Mutating a minibinder against H2HPP isomerase

The target was H2HPP isomerase from Nitrososphaerota.

Target sequence: MQIWINRVWDELFPGVYRSILAHNPSTMLMLVRMLPGAVVPRHNHPHLQAGIVLRGSLLFKTERSERVLREGDSYLIDPWEQHEVINMGTEEALALDIFNPAREDYAKAARKPDLVL

Starting binder sequence: GPFVFNIRVGGRNFRFVYNPPNLRIMFKRATGIDLDDVDLDDPRQRRRVMRLMRRVLERAARRFIAFQ

In silico complex, binder last:
Amino acid sequence: MQIWINRVWDELFPGVYRSILAHNPSTMLMLVRMLPGAVVPRHNHPHLQAGIVLRGSLLFKTERSERVLREGDSYLIDPWEQHEVINMGTEEALALDIFNPAREDYAKAARKPDLVL
Amino acid sequence: GPFVFNIRVGGRNFRFVYNPPNLRIMFKRATGIDLDDVDLDDPRQRRRVMRLMRRVLERAARRFIAFQ
Repeated sequence: MQIWINRVWDELFPGVYRSILAHNPSTMLMLVRMLPGAVVPRHNHPHLQAGIVLRGSLLFKTERSERVLREGDSYLIDPWEQHEVINMGTEEALALDIFNPAREDYAKAARKPDLVL
Repeated sequence: GPFVFNIRVGGRNFRFVYNPPNLRIMFKRATGIDLDDVDLDDPRQRRRVMRLMRRVLERAARRFIAFQ
């Protein structure tokens, strides 16, 4: 069992923060914190991305649909699926994302929590 | 109306769309400048705001690409 503690936050876009949690080559847990008005611009990536909104609400937009997801709502974003996320609310939003496989570029570039062996 | 920034970095396109309240929040966060102190109806002041925010978003997009 690996235990990861003392998470750290990096700002990706104005008001968008990411914190890498437990990970290995097969999977990565990551928290995303978005302040009111923050935008993750339309993008895609090869990794399957599962997630759940833990606090607040987030507008998820794809080429064919858009929907506000709230606390307890979950999502599955297919490899290469274009998506954009916006906090249209008045409070901070928090989501947990899971990538399969792990975002290997994140593992090299971003600050990481402490691994307790 | 909304403020649109089309950013091209590393051969990729990013489109940021902010309604005025959201731009105010994010611009102040990124630059320290309060849009309440700016006359966005003045073309010179508006162009300055757009240039500054574009620079912020270009830097963010470069960081995001590095994380891909």

All structures and binding changes described here were predicted by computer, not measured in the lab.

Round 1 changed the binder's R to N at position 15, M to V at 26 and L to V at 57, and was predicted to be tolerated. In helix 1, V26 kept the target's P14 but lost methionine's reach to G15, G37 and A38. V57, in helix 2, withdrew from P14, while position 15, on strand 2, gave up only marginal contacts. The starting design remained the parent.

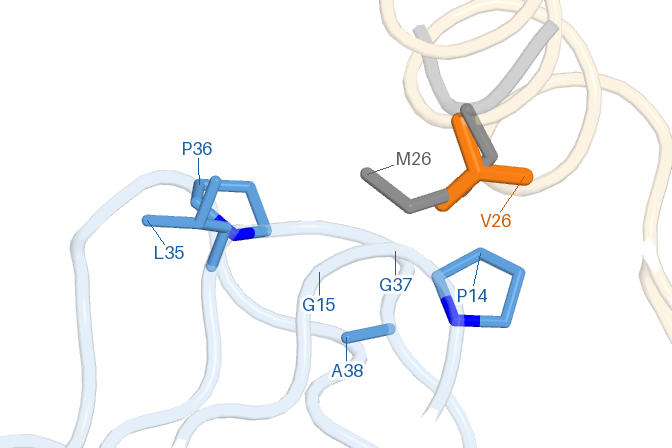
M to V at 26 near target P14, G15 and L35 to A38, with the old side chain gray, the new one orange and the target blue. Here and below, any dashes link polar atoms that lie close in one sampled model; a bond that most other predictions lack is treated as absent in the text.

Round 2 combined R to E at 15, F to L at 16 and A to K at 60. The set was predicted to be damaging and was dropped. No reliable complex emerged, but binder F16 and A60 had both rested against the target's F13, so shrinking one and putting a long, charged chain at the other may have spoiled that patch.

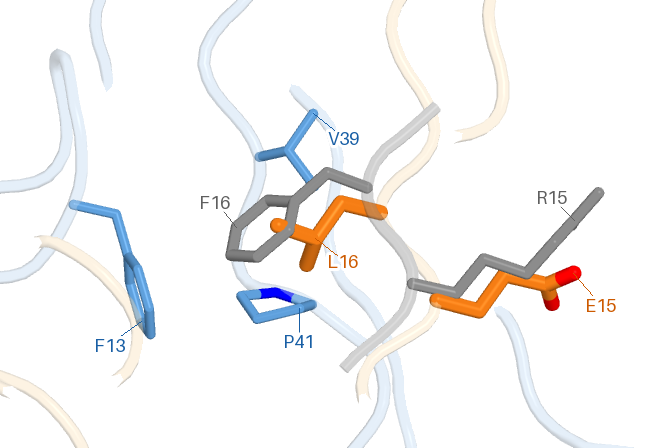
F to L at 16 and R to E at 15, overlaid on the parent's pose, with target F13, V39 and P41.

In round 3, M to W at 53 and A to S at 60 were predicted to be advantageous, and became part of the parent. Where methionine had found no lasting partner, tryptophan lay against the target's P14, a plausible gain because proline stacks well on aromatic rings. S60 stayed against target F13. Elsewhere, binder I25 reached target P36 and binder F64 reached Y106.

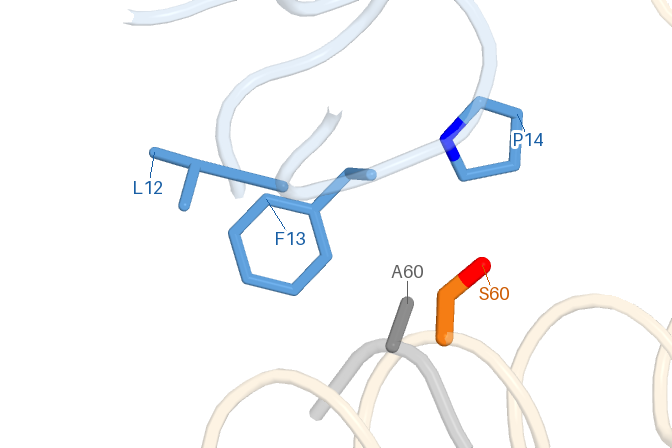
A to S at 60, with target L12, F13 and P14.

Round 4 made V to Y at 17, I to W at 25 and F to N at 67. Predicted to be severely damaging, it was discarded, and gave no trustworthy pose. Binder V17 and F67 had only grazed the target, whereas I25 had sat on its P36. Crowding by the larger rings was one possible cause.

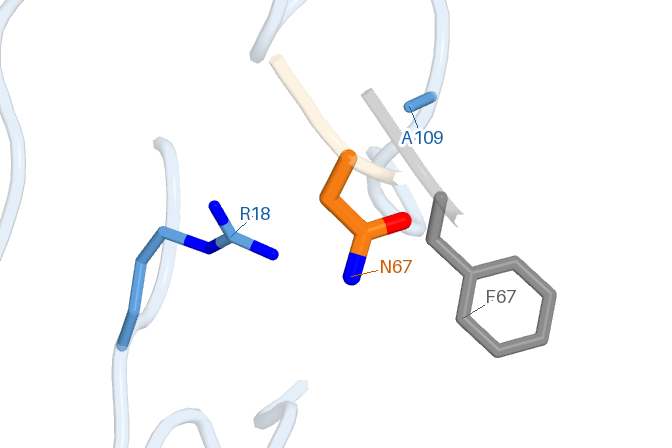
F to N at 67, with target R18 and A109.

Round 5 paired Y to F at 18 with I to A at 25. The prediction was again strongly damaging, and the parent stood. These binder residues had covered the target's V39 and P36 respectively. The mutations removed a hydroxyl and most of a hydrophobic side chain, but without a dependable pose their effects could not be separated.

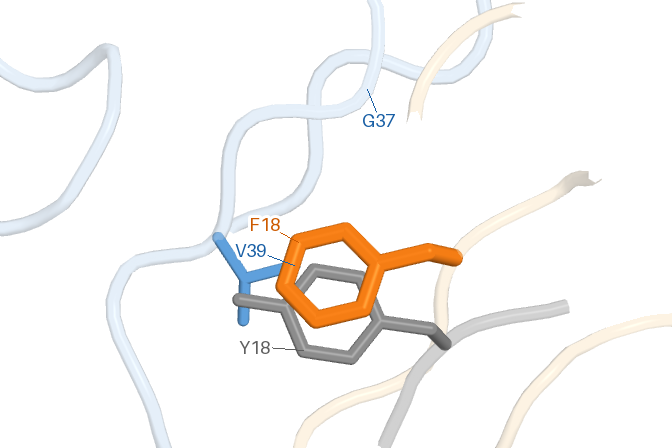
Y to F at 18, with target G37 and V39.

Round 6 brought F to A at 16, M to F at 26 and S to E at 60, was predicted to be highly damaging, and was dropped. The binder could not be placed with confidence. Alanine removed the ring that had met target F13 and P41, glutamate put a charge beside F13, and phenylalanine may have been too rigid for the surface at P14, G37 and A38.

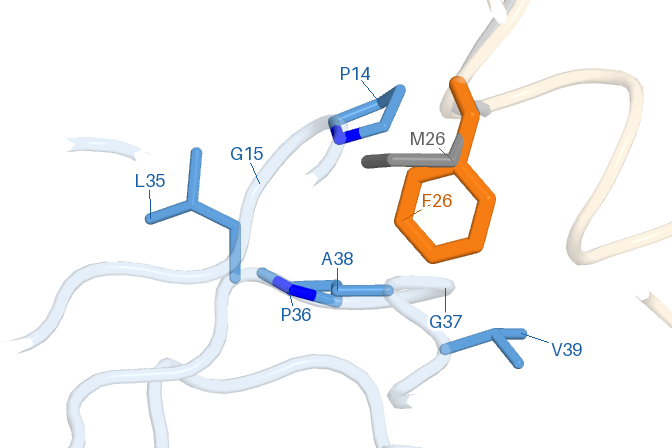
M to F at 26, overlaid on the parent's pose, with target P14, G15 and L35 to V39.

Round 7 reverted W to M at 53 and S to A at 60 and added F to R at 67. This was predicted to be very damaging and was not kept. Binder position 53 lost the target's P14, while A60 still touched F13. R67 hydrogen-bonded to the backbone of target E11 and lay against A109, but its charge came close to the target's similarly positive R18.

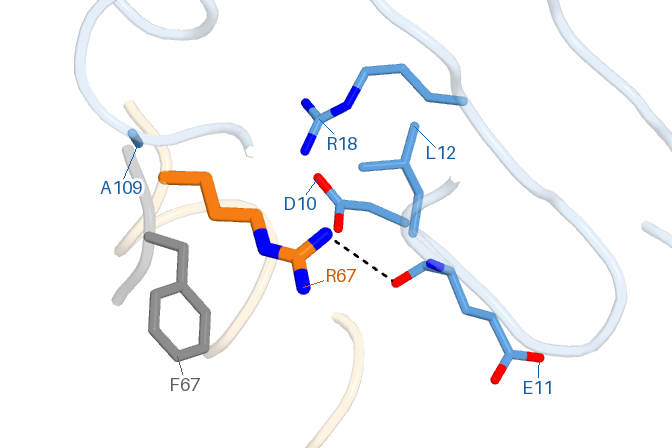
F to R at 67, with target D10, E11, L12, R18 and A109.

In round 8, V to K at 17 and W to V at 53 were predicted to be heavily damaging, and were rejected. No credible pose formed. Valine was probably too short to replace tryptophan on the target's P14, and any attraction between the new lysine and target E84 did not rescue the pair.

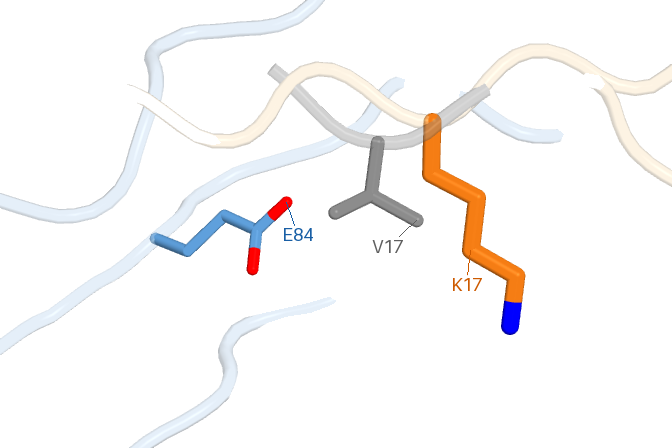
V to K at 17, with target E84.

Round 9 changed F to W at 14, F to L at 16 and F to I at 64. The parent stayed, as the trio was predicted to be severely damaging. All three binder phenylalanines had touched the target's F13, with F16 also meeting P41 and F64 meeting L12 and Y106. The new pose was unreliable, but disruption of this aromatic cluster seemed a likely cause.

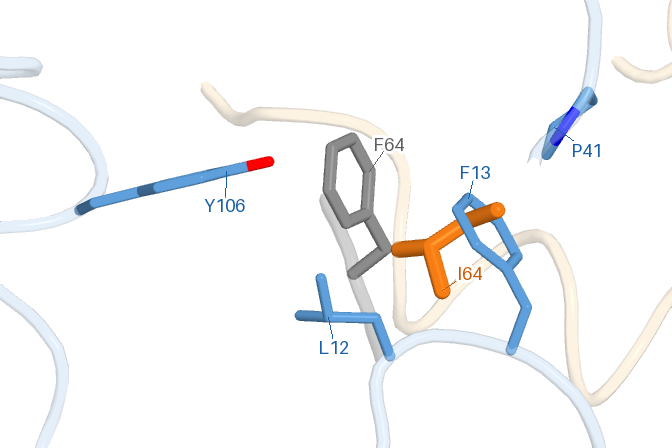
F to I at 64, overlaid on the parent's pose, with target L12, F13, P41 and Y106.

Round 10, N to S at 22 with L to F at 57, was predicted to be strongly damaging and was set aside. Binder N22 had lain against target G37, and L57 against P14. A phenylalanine may have crowded binder W53 on that proline, though no firm pose was available to check this.

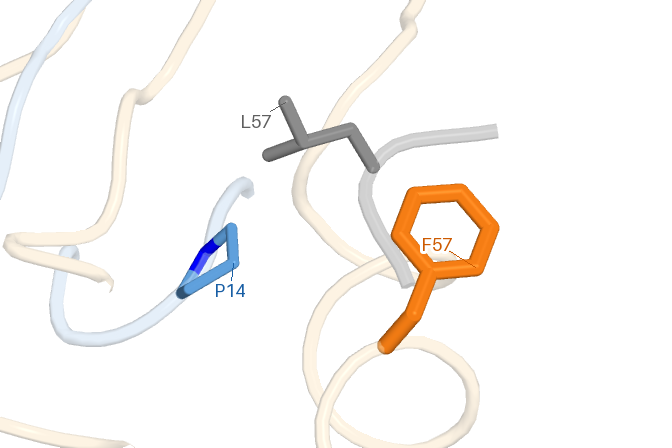
L to F at 57, overlaid on the parent's pose, with target P14.

Round 11 made R to E at 15 and Y to K at 18. It too was predicted to be very damaging, and was dropped without a reliable pose. Binder R15 had merely brushed target P41 and R42, so losing the tyrosine ring over target V39 was the likelier cause.

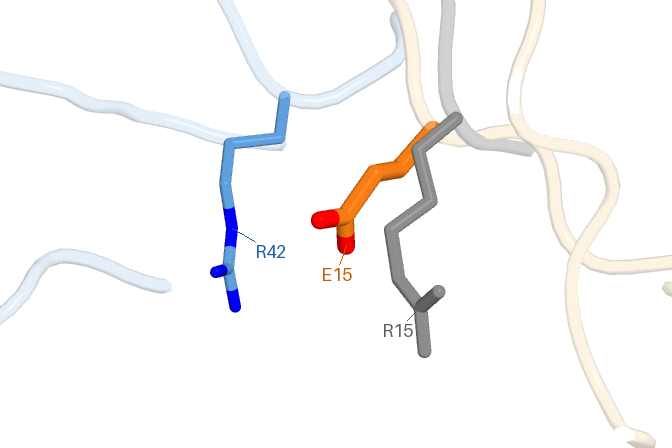
R to E at 15, with target R42.

Round 12 introduced P to R at 21 and F to Y at 64, a pair predicted to be advantageous and carried forward. Proline had made no stable contact, whereas arginine reached from helix 1 to hydrogen-bond with the backbone of target M88 and G89. Y64 preserved the ring's contacts with target L12, F13 and Y106. The new bonds offered an explanation, though neither mutation was tested alone.

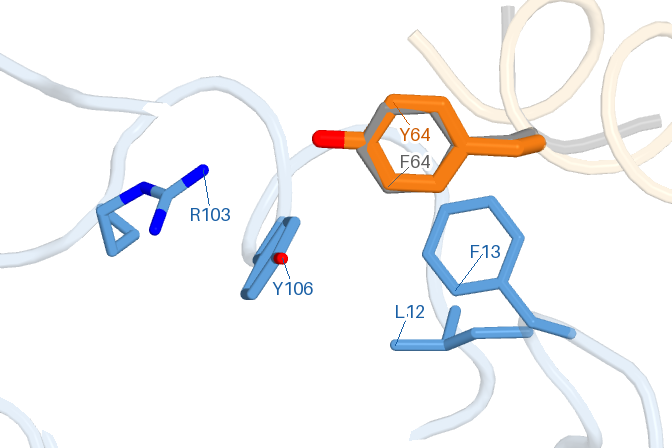
F to Y at 64, with target L12, F13, R103 and Y106.

In round 13, R to E at 15 and A to E at 66 were predicted to be tolerated, leaving the parent in place. Glutamate removed a like-charge pairing with the target's R42 but made only glancing contact, and position 66 stayed off the interface. This suggested that the accompanying mutations had been the trouble in rounds 2 and 11.

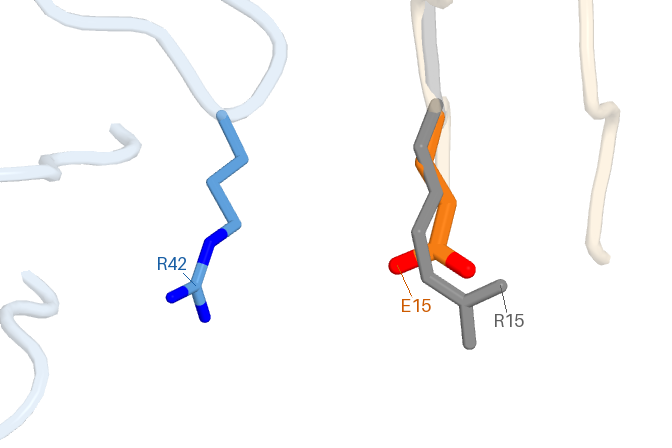
R to E at 15, with target R42.

Round 14 combined M to Q at 26, A to V at 61 and I to L at 65. The set was predicted to be advantageous and became the parent. Glutamine kept methionine's contact with target G37 and A38, gave up P14, and hydrogen-bonded to the backbone of G15 and P36, suggesting that an amide suited these exposed loops. V61 just grazed target F13, and L65 had no steady partner. Binder F14 also moved from F13 to target P41 and H43, and binder R15 paired backbone to backbone with R42.

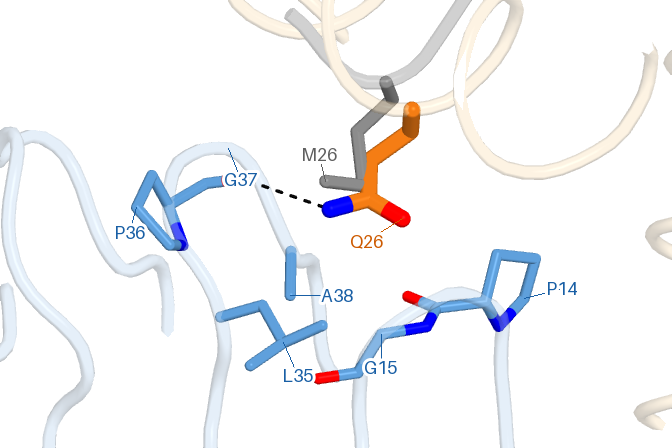
M to Q at 26, with target P14, G15 and L35 to A38.

Round 15, N to D at 19 and W to L at 53, was predicted to be highly damaging and was discarded. The binder's loop residue 19 skimmed target M88 before and after, but leucine lost P14. Binder Q26 traded its hydrogen bonds for one to the P14 backbone, and binder R29 lost its salt bridge with target E11. Every set that removed W53 had fared badly.

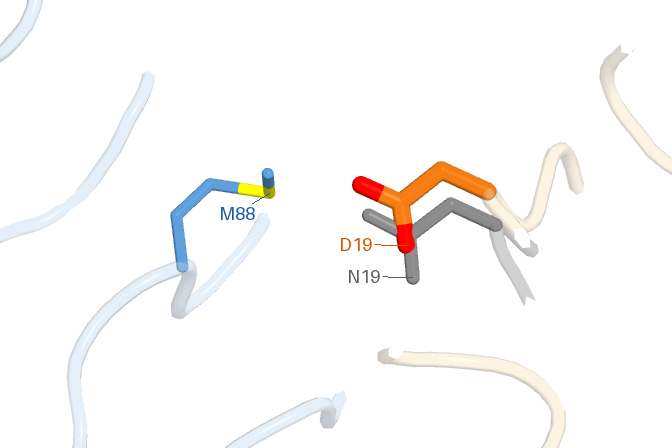
N to D at 19, with target M88.

Round 16 changed R to N at 15 and N to R at 22. Severely damaging in the prediction, it was not retained. N15 kept the backbone bond to target R42, and R22 extended beyond G37 to I86 and M88. Yet binder Q26 switched partners again and R29 lost target E11, as though the longer side chain had displaced helix 1.

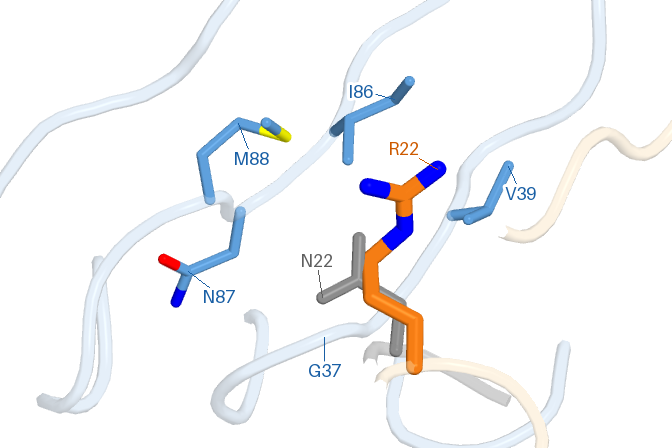
N to R at 22, with target G37, V39 and I86 to M88.

Round 17 made N to D at 13, Y to R at 18 and R to P at 21, and was predicted to be strongly damaging, so the parent held. D13 remained marginal. Binder R18 still covered target V39 and hydrogen-bonded to the G37 backbone, but proline could not replace arginine's bonds to M88 and G89. The binder's links from Q26 to G15 and from R29 to E11 also disappeared.

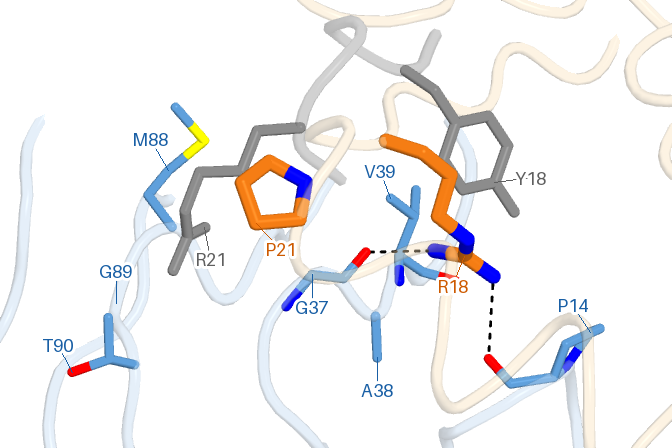
Y to R at 18 and R to P at 21, with target P14, G37 to V39 and M88 to T90.

In round 18, V to I at 17 and R to K at 29 were predicted to be damaging and were dropped. Position 17 stayed peripheral. Lysine kept contact with target L35 but lost both the E11 salt bridge and the hydrogen bond to target Y17, suggesting that arginine's reach and forked tip mattered beyond its charge.

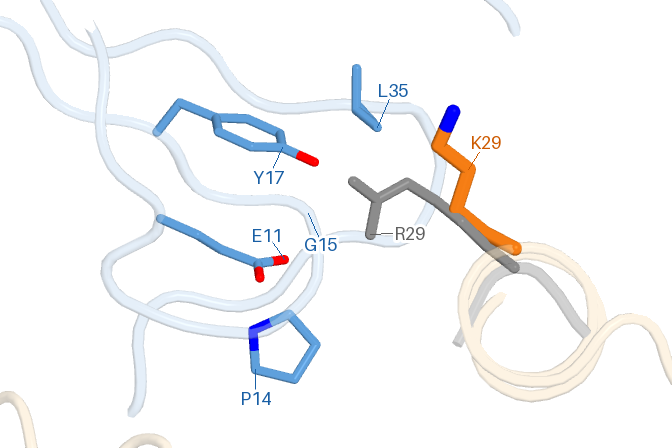
R to K at 29, with target E11, P14, G15, Y17 and L35.

Round 19 paired R to S at 12 with V to I at 61. The predicted effect was damaging, and the parent was kept. Serine lost arginine's hydrogen bond to the backbone of target N44, and binder F14 left H43. Isoleucine, like valine, only brushed target F13.

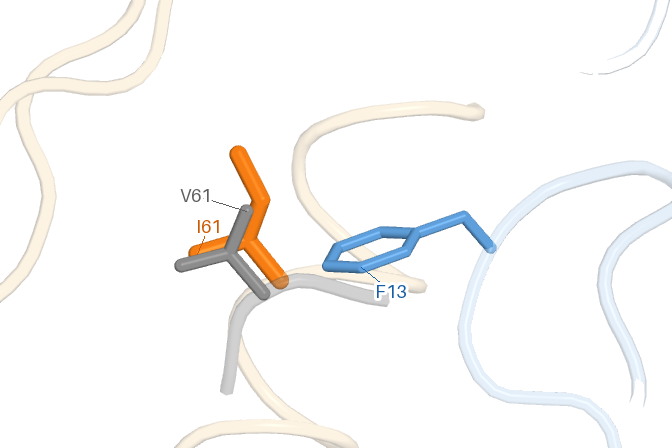
V to I at 61, with target F13.

The best design came from round 14 and carried R21, Q26, W53, S60, V61, Y64 and L65. It was predicted to bind far better than the start, with a confidently modelled interface.

Final binder sequence: GPFVFNIRVGGRNFRFVYNPRNLRIQFKRATGIDLDDVDLDDPRQRRRVMRLWRRVLERSVRRYLAFQ

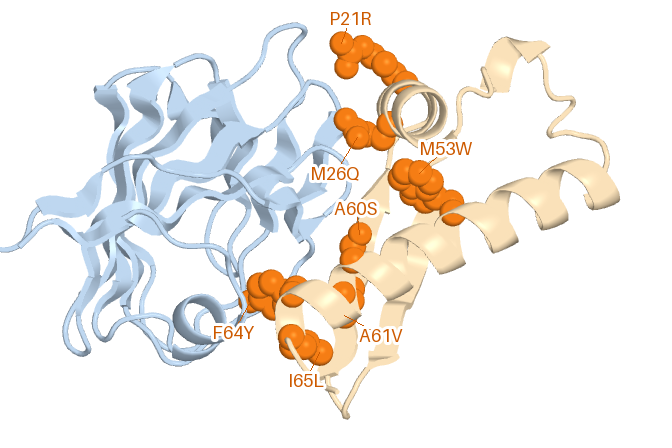
The whole final complex, with the target pale blue, the binder pale orange and side chains that differ from the start as orange spheres.

The predictions favored aromatic cover for the target's exposed hydrophobic residues: binder F14 at P41 and H43, F16 at F13, V39 and P41, Y18 at V39, W53 beside L57 at P14, and Y64 at F13 and Y106, where it also hydrogen-bonded to R103. Binder I25 covered target P36, and position 60 suited a small residue against F13.

Around these, they favored long polar side chains meeting the target's backbone: binder R12 to N44, R21 to M88 and G89, Q26 to G15 and P36, and R63 to E11. Binder R29 tied together target E11 and Y17. Position 15 bonded through its backbone and accepted varied side chains.

The predictions disfavored sets that shrank F16 or W53, replaced Y18, I25 or R29, added bulk at 22, put a charge at 60, or brought a positive charge near the target's R18. Because mutations always came in groups, each of these preferences remained an inference.